Designing an antibody Fv against an RNase H type-1 domain

How can a binder grip a surface where long, charged arginines surround exposed hydrophobic side chains? It must cover the nonpolar groups while leaving each charge with water or a partner. That is the problem at this site on an RNase H type-1 domain-containing protein. All structures and outcomes here come from computation, not from measurement.

Target sequence: MIPVDVTVRVDGASRGNPGPSGAGAVVEFGDGRAPKELCAYLGETTNNVAEYRALLLALEEAARHEVSSLTVHSDSELLVRQLRGEYKVKAEHLRPLHAEAWRRLRVFPEVRILHVPREENRRADSLANLAIDQHRKG

Starting binder: VH: EVQLVESGGGLVQPGGSLRLSCAASGFTVSSYNMHWVRQAPGKGLEWVSAIGKTEDNTYYADSVKGRFTISRDNSKNTLYLQMNSLRAEDTAVYYCARAGDKDFDFRFYVWGQGTLVTVSS VL: DIQMTQSPSSLSASVGDRVTITCQASQDVFGFLNWYQQKPGKAPKLLIYDASTLLTGVPSRFSGSGSGTDFTFTISSLQPEDIATYYCQQDYDFPLTFGQGTKVEIK

This is the structural model for those sequences.
Amino acid sequence: MIPVDVTVRVDGASRGNPGPSGAGAVVEFGDGRAPKELCAYLGETTNNVAEYRALLLALEEAARHEVSSLTVHSDSELLVRQLRGEYKVKAEHLRPLHAEAWRRLRVFPEVRILHVPREENRRADSLANLAIDQHRKG
Amino acid sequence: EVQLVESGGGLVQPGGSLRLSCAASGFTVSSYNMHWVRQAPGKGLEWVSAIGKTEDNTYYADSVKGRFTISRDNSKNTLYLQMNSLRAEDTAVYYCARAGDKDFDFRFYVWGQGTLVTVSS
Amino acid sequence: DIQMTQSPSSLSASVGDRVTITCQASQDVFGFLNWYQQKPGKAPKLLIYDASTLLTGVPSRFSGSGSGTDFTFTISSLQPEDIATYYCQQDYDFPLTFGQGTKVEIK
Repeated sequence: MIPVDVTVRVDGASRGNPGPSGAGAVVEFGDGRAPKELCAYLGETTNNVAEYRALLLALEEAARHEVSSLTVHSDSELLVRQLRGEYKVKAEHLRPLHAEAWRRLRVFPEVRILHVPREENRRADSLANLAIDQHRKG
Repeated sequence: EVQLVESGGGLVQPGGSLRLSCAASGFTVSSYNMHWVRQAPGKGLEWVSAIGKTEDNTYYADSVKGRFTISRDNSKNTLYLQMNSLRAEDTAVYYCARAGDKDFDFRFYVWGQGTLVTVSS
Repeated sequence: DIQMTQSPSSLSASVGDRVTITCQASQDVFGFLNWYQQKPGKAPKLLIYDASTLLTGVPSRFSGSGSGTDFTFTISSLQPEDIATYYCQQDYDFPLTFGQGTKVEIK
């Protein structure tokens, strides 16, 4: 089996902080497969929790594949800097999420974590909002 | 063969400066998180500084912040530590260490043999 | 900053003895804990990472365990070549910090 390069694009959305929140993720494969699109309603939570939970959603999917390298794209500066160890995780409720993200990231052979402008992360944002909107309707 | 070789240590007076070098072979320094760790004579290990593989972000222990600068020259495959305003408590063997090739991996897989810096009047 | 406290600071044991070293973090490090061996006059060498995972090539007599703030390093049957100082180190949060070290000697 030939391992594949995977890129995940993640975004959390929150309607209020705290408020109704959603996770969105796009999993892209370097072997020509169609991307996999994910979303989840998160209940009432904060924007930063939603960002972490969107990442965890994407990592769960990525771990189902034979991955040669993983690139994570997020428009959250806080998420990217905390995952790189540049910012301390002072909020106690974020620390378990950050630690879990690191544990899941360690299963991949190579990992890069990159900040991207919001305009380059629109599909993940749309999926996060879709999760909230679909929950409201029913 | 993966190898790290430190140089540039020596005797210096308080307030002086030194630049340490760490020549790498068998791998590319830009592909890894790279660190300096020191050990005062007869004492334990103390982390000093790091430079990350992505965007060359730098990190420093509080005891050296503002005085020491970590850098690397990818064309020479070499890590540096510029040490300014040296103090007696900076006296130590300085180790170059290669950590991981993931942005968050800080396990020290490879170490050099160290170079001694002595700061005394 | 996360402080790492090792016990004991030194110990002396016979060949074949079980040796245990403990390491306590001042706050939860979520299992991001490493163990290093430093033989006299040499650079440190990574033995164990993620609290309990042996690096490839490390003898099976070495083991690690623990979670949260409390961690243990064990040599199941001490050998003459295990004379060294052993350090724990957390890699969860900057600054990265080491325990003070535990010097292991043969009686």

Numbering runs sequentially along each chain, without an antibody scheme. Binder residues are marked heavy or light, and all others are the target's. Each design is compared with the reference, the best so far, which is initially the starting binder.

Q: Light F32 lies against A99, W102 and R106, while light Y92 hydrogen-bonds to H98 and touches A99 and W102. What does light F32Y/Y92M do?

A: Predicted binding is reduced. The new tyrosine bonds to the backbone of A99 and R103, but methionine keeps only A99, and the pose shifts. Both positions lose W102, which may outweigh the new bonds, though neither substitution can be blamed alone.

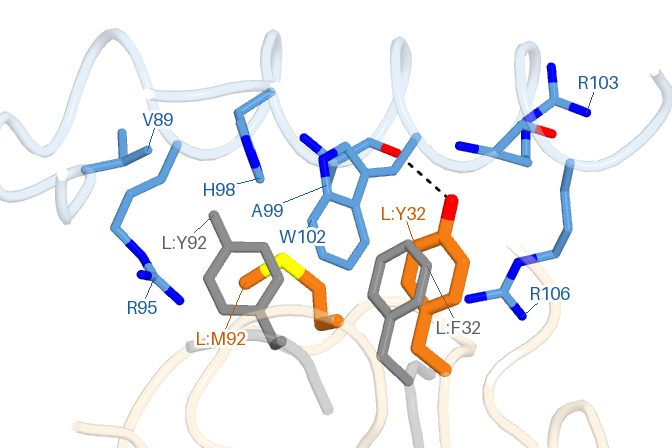
Light F32Y/Y92M near H98, A99, W102 and R103, with old side chains gray, new ones orange and target residues blue. Each close-up shows one of several predicted models, with close polar atoms joined by dashes; the discussion ignores those that don't recur across predictions.

Q: Heavy D103 forms a salt bridge with R84 and a hydrogen bond to the I113 backbone. How does heavy D103S fare?

A: It comes out ahead in the prediction and becomes the reference. Serine settles against E110 and bonds to the backbone of P109 and V111. Heavy K53 and heavy T54 now engage E110, while contacts with E86 are lost. A small, neutral residue probably sits more easily beside this acidic part of the strand.

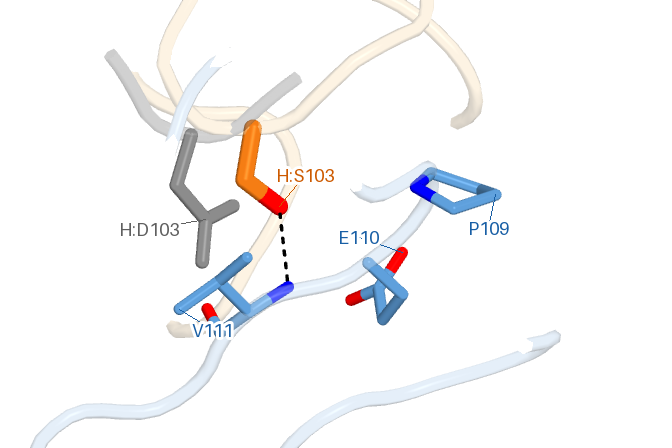
Heavy D103S beside P109, E110 and V111, with the old binder laid onto the new pose.

Q: Heavy D101 only grazes P109, and heavy S103 holds the backbone of P109 and V111. What follows from heavy D101P/S103D?

A: This design comes out behind in the prediction. Aspartate returns toward R84 and I113, heavy K53 and heavy T54 release E110, and proline makes little contact. Undoing the serine arrangement is a likely cause, although proline may also constrain the loop.

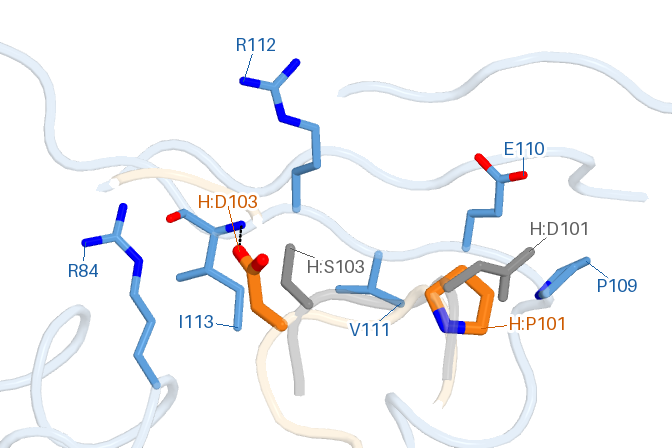
Heavy D101P/S103D near R84 and P109 through I113, with the old binder laid onto the new pose.

Q: Light Y92 bonds to H98 and rests on A99, and light D93 pairs with K88. What if they trade places, as light Y92D/D93Y?

A: Predicted binding is greatly reduced. The relocated tyrosine reaches V89 and H98, but the aspartate scarcely meets the helix, and both the salt bridge and light F94's backbone bond to K88 disappear. A poorly paired charge against the helix may be costly, though the swap does not isolate it.

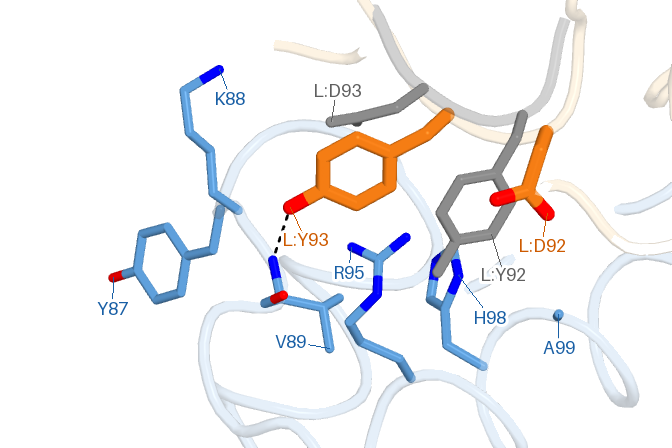
Light Y92D/D93Y with K88, V89, H98 and A99.

Q: Heavy F106 has no lasting target contact, while heavy R107 lies against the similarly charged R106. What comes of heavy F106Y/R107Y?

A: The pair falls behind in the prediction. Heavy Y106 reaches W102, but heavy Y107 leaves the target, and light F30 loses its backbone bond to R103. The arginine's packing may be worth more than its charge suggests.

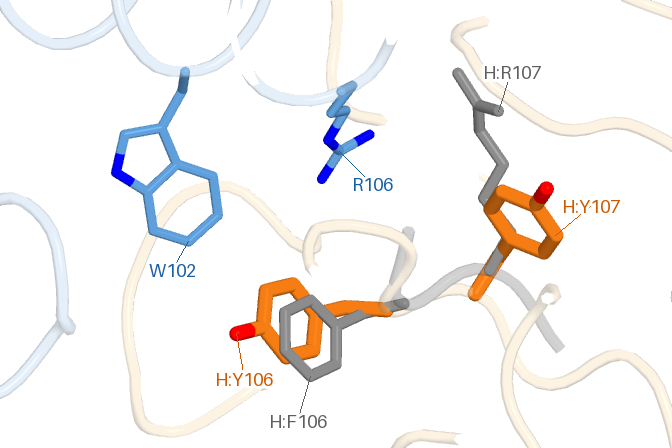
Heavy F106Y/R107Y with W102 and R106.

Q: Heavy S103 lies along P109, E110 and V111, and light F30 covers R95, P96 and A99. How does the binder respond to heavy S103F/light F30Y?

A: Predicted binding is reduced. Light Y30 preserves the old contacts. Heavy F103 moves onto W102, L105, V111 and I113, while heavy F104 gives up L105 and R106 for R84 and G85. The neighboring rings seem to compete for one hydrophobic patch, although the tyrosine's share is unknown.

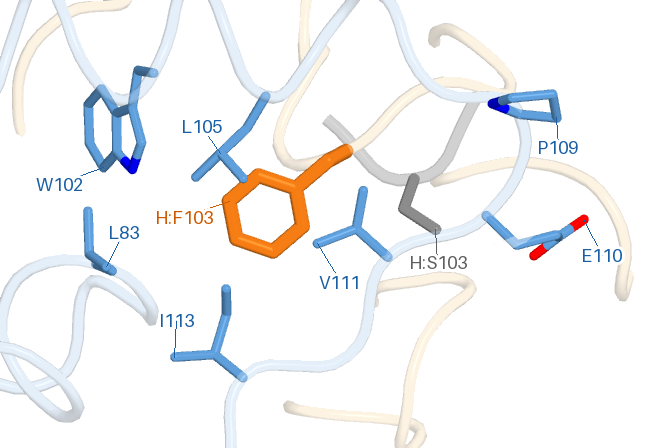
Heavy S103F among W102, L105, V111 and I113.

Q: Heavy Y59 hydrogen-bonds to the R84 backbone. What is the effect of heavy Y59S?

A: It comes out far behind in the prediction. Serine makes no stable contact, and heavy T54 loses its bond to E110. The hydroxyl presumably needs the ring's length to reach the target.

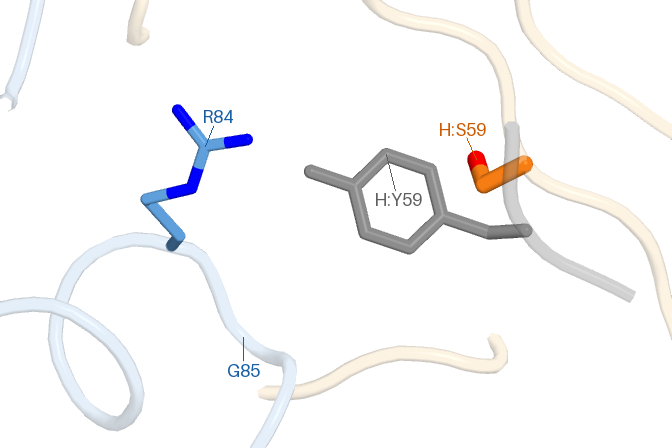
Heavy Y59S with R84 and G85.

Q: And if that tyrosine, bonded to the R84 backbone, becomes an acid in heavy Y59D?

A: Predicted binding is reduced. Aspartate also fails to hold the target, and a salt bridge between light D1 and K88 is lost. Insufficient reach is again plausible, but the contacts do not clearly explain why serine costs more.

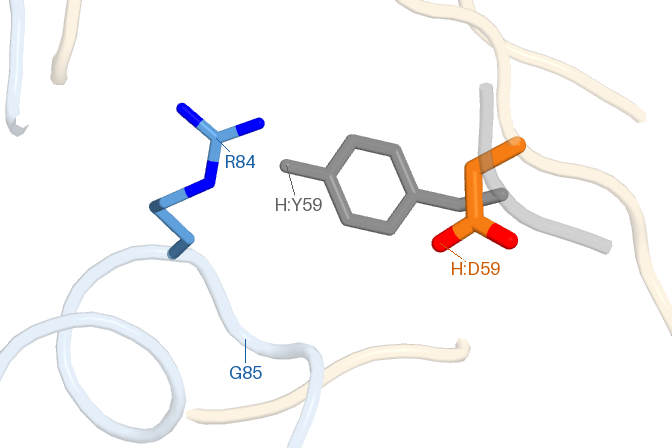
Heavy Y59D with R84 and G85.

Q: Heavy R107 leans on R106, positive beside positive. What does heavy R107W change?

A: The design comes out behind in the prediction. Tryptophan only brushes R106, and light F30 again loses its bond to R103. Both aromatics tried here give up packing, suggesting that a flexible side chain fits better despite the repulsion.

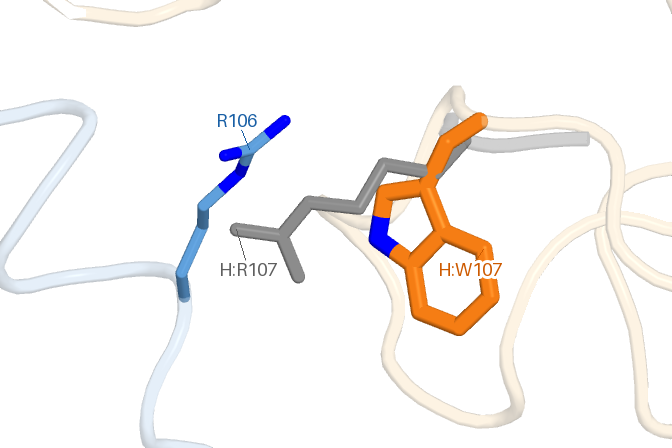
Heavy R107W beside R106.

Q: Heavy K102 rests on V107 and P109. Where does heavy K102F leave the design?

A: Predicted binding is essentially unchanged, so the reference keeps lysine. The ring adds contact with F108, while light F32 loses A99. Either a ring or lysine's hydrocarbon stem appears adequate here.

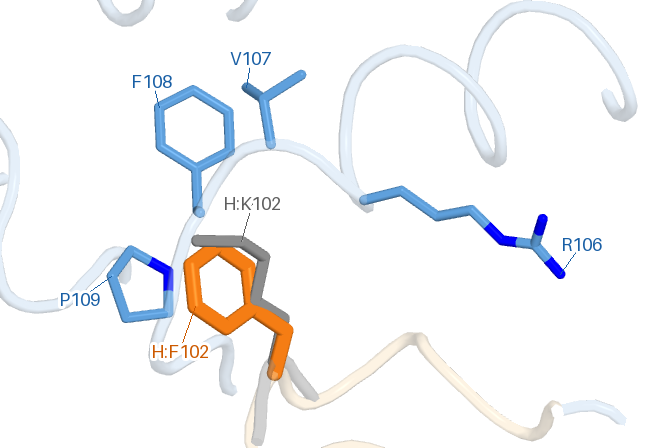
Heavy K102F near V107, F108 and P109.

Q: Heavy K53 engages E110 and the P109 backbone, and heavy F104 nestles among W102, L105, R106, V111 and I113. What about heavy K53R/F104I?

A: Together they reduce predicted binding. Arginine reproduces lysine's contacts, but isoleucine misses I113, and the links from heavy Y59 to R84 and light D1 to K88 vanish. The smaller side chain may underfill the patch, though neither substitution is tested separately.

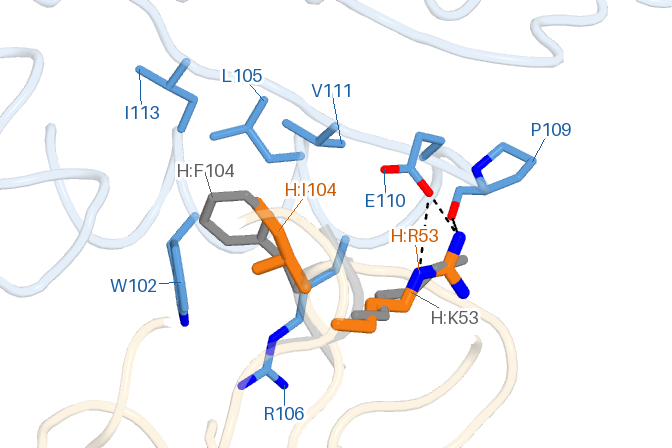
Heavy K53R/F104I with W102, L105, E110, V111 and I113.

Q: Light Y92 bonds to H98 and sits against H98 and A99. How does light Y92H compare?

A: It is about level in the prediction and is not kept. Histidine retains only A99, and light D93 switches from K88 to R95. The H98 bond therefore seems dispensable or replaceable, and its loss alone is unlikely to explain the earlier results at this position.

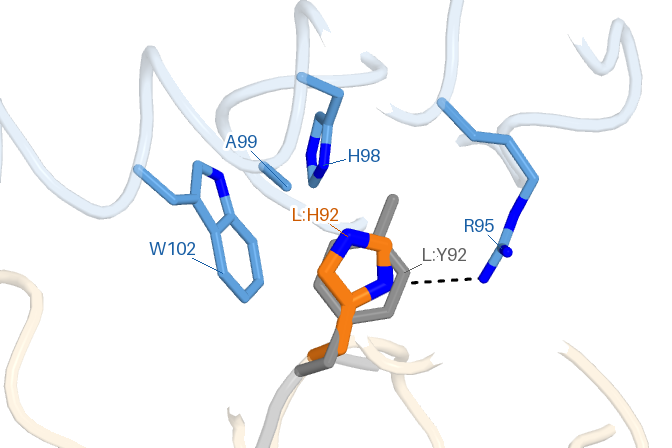
Light Y92H near R95, H98 and A99.

Q: Heavy D101 skims P109, and light F30 lies over R95, P96 and A99. What happens with heavy D101K/light F30Y?

A: Predicted binding is reduced. Both positions keep their contacts, yet light Q27 and light D28 lose their hydrogen bonds to R95. That loss may account for the result, but it cannot be assigned to either substitution.

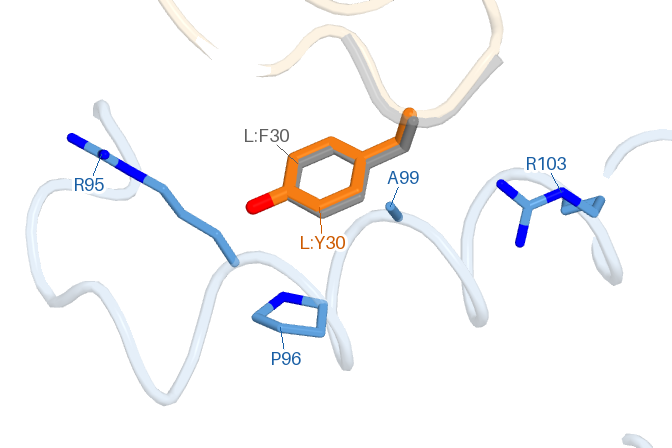
Light F30Y with R95, P96, A99 and R103.

Q: Heavy N57 hardly reaches R84, and light D93 forms a salt bridge with K88. What results from heavy N57L/light D93E?

A: Predicted binding is improved, and this design becomes the reference. Leucine lies against R84, and glutamate touches K88 without the salt bridge. Arginine and lysine offer hydrocarbon stems as well as charged tips, so packing may explain the gain, whichever substitution supplies it.

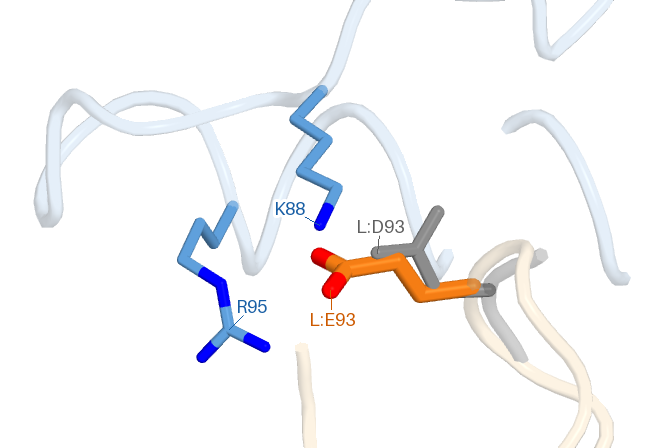
Light D93E with K88 and R95.

Q: Heavy Y59 now touches G85 as well as bonding to the R84 backbone. How does heavy Y59I do?

A: It comes out behind in the prediction. Isoleucine makes only glancing contact with R84, although light F94 gains W102. Like serine and aspartate, it probably cannot replace tyrosine's combination of reach and hydrogen bonding.

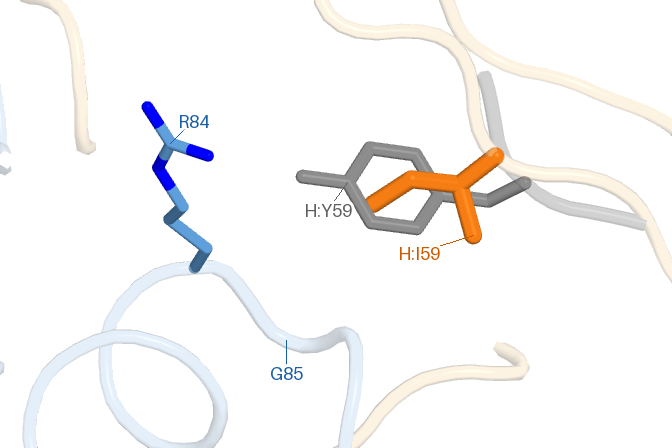
Heavy Y59I with R84 and G85.

Q: Light L96 has no persistent contact with the target. What does light L96F bring?

A: Predicted binding is about the same, and leucine stays. Phenylalanine does not engage the target either, so this position probably contributes little directly.

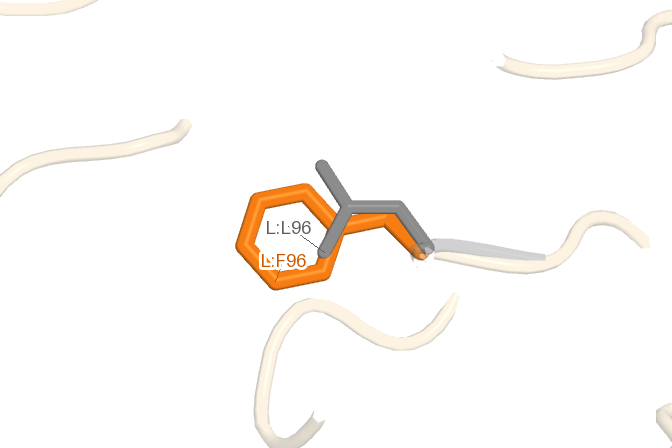
Light L96F, with no target residue close enough to be drawn.

The best design overall carries heavy D103S/N57L and light D93E. It comes out far ahead of the start in the prediction, with a confidently modelled interface.

Final binder: VH: EVQLVESGGGLVQPGGSLRLSCAASGFTVSSYNMHWVRQAPGKGLEWVSAIGKTEDLTYYADSVKGRFTISRDNSKNTLYLQMNSLRAEDTAVYYCARAGDKSFDFRFYVWGQGTLVTVSS VL: DIQMTQSPSSLSASVGDRVTITCQASQDVFGFLNWYQQKPGKAPKLLIYDASTLLTGVPSRFSGSGSGTDFTFTISSLQPEDIATYYCQQDYEFPLTFGQGTKVEIK

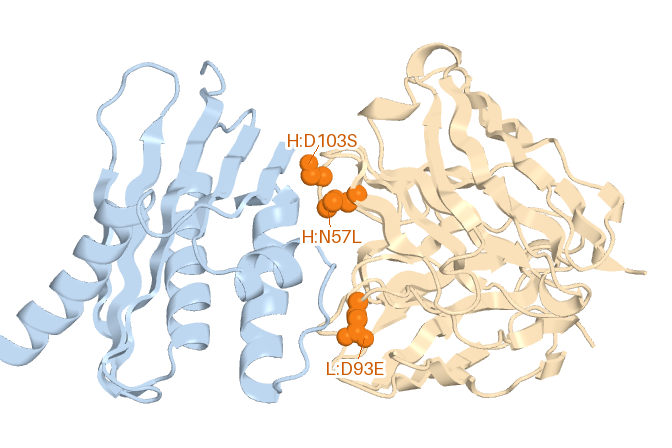
The final complex, with the target pale blue, the binder pale orange and side chains that differ from the start as orange spheres.

What does this target want from a binder? The predictions favor an aromatic ring, heavy F104, on the patch formed by W102, L105, V111 and I113, with the small heavy S103 beside it bonding to the target backbone. Heavy Y59 supplies a long reach to the R84 backbone, while light F30, light F32 and light Y92 cover the helix, with histidine tolerated at the last of these.

Around them, the favored design pairs charges: heavy K53 with E110, heavy E55 with R84, and light D50 and light D91 with R106, though those acids are never varied. Heavy L57 and light E93, favored as a pair, lie against R84 and K88.

The predictions discourage shortening heavy Y59 or making heavy R107 aromatic. Less certainly, because the evidence comes from paired substitutions, they also discourage bulk at heavy position 103, a smaller residue at heavy 104, and swapping light Y92 with its acidic neighbor.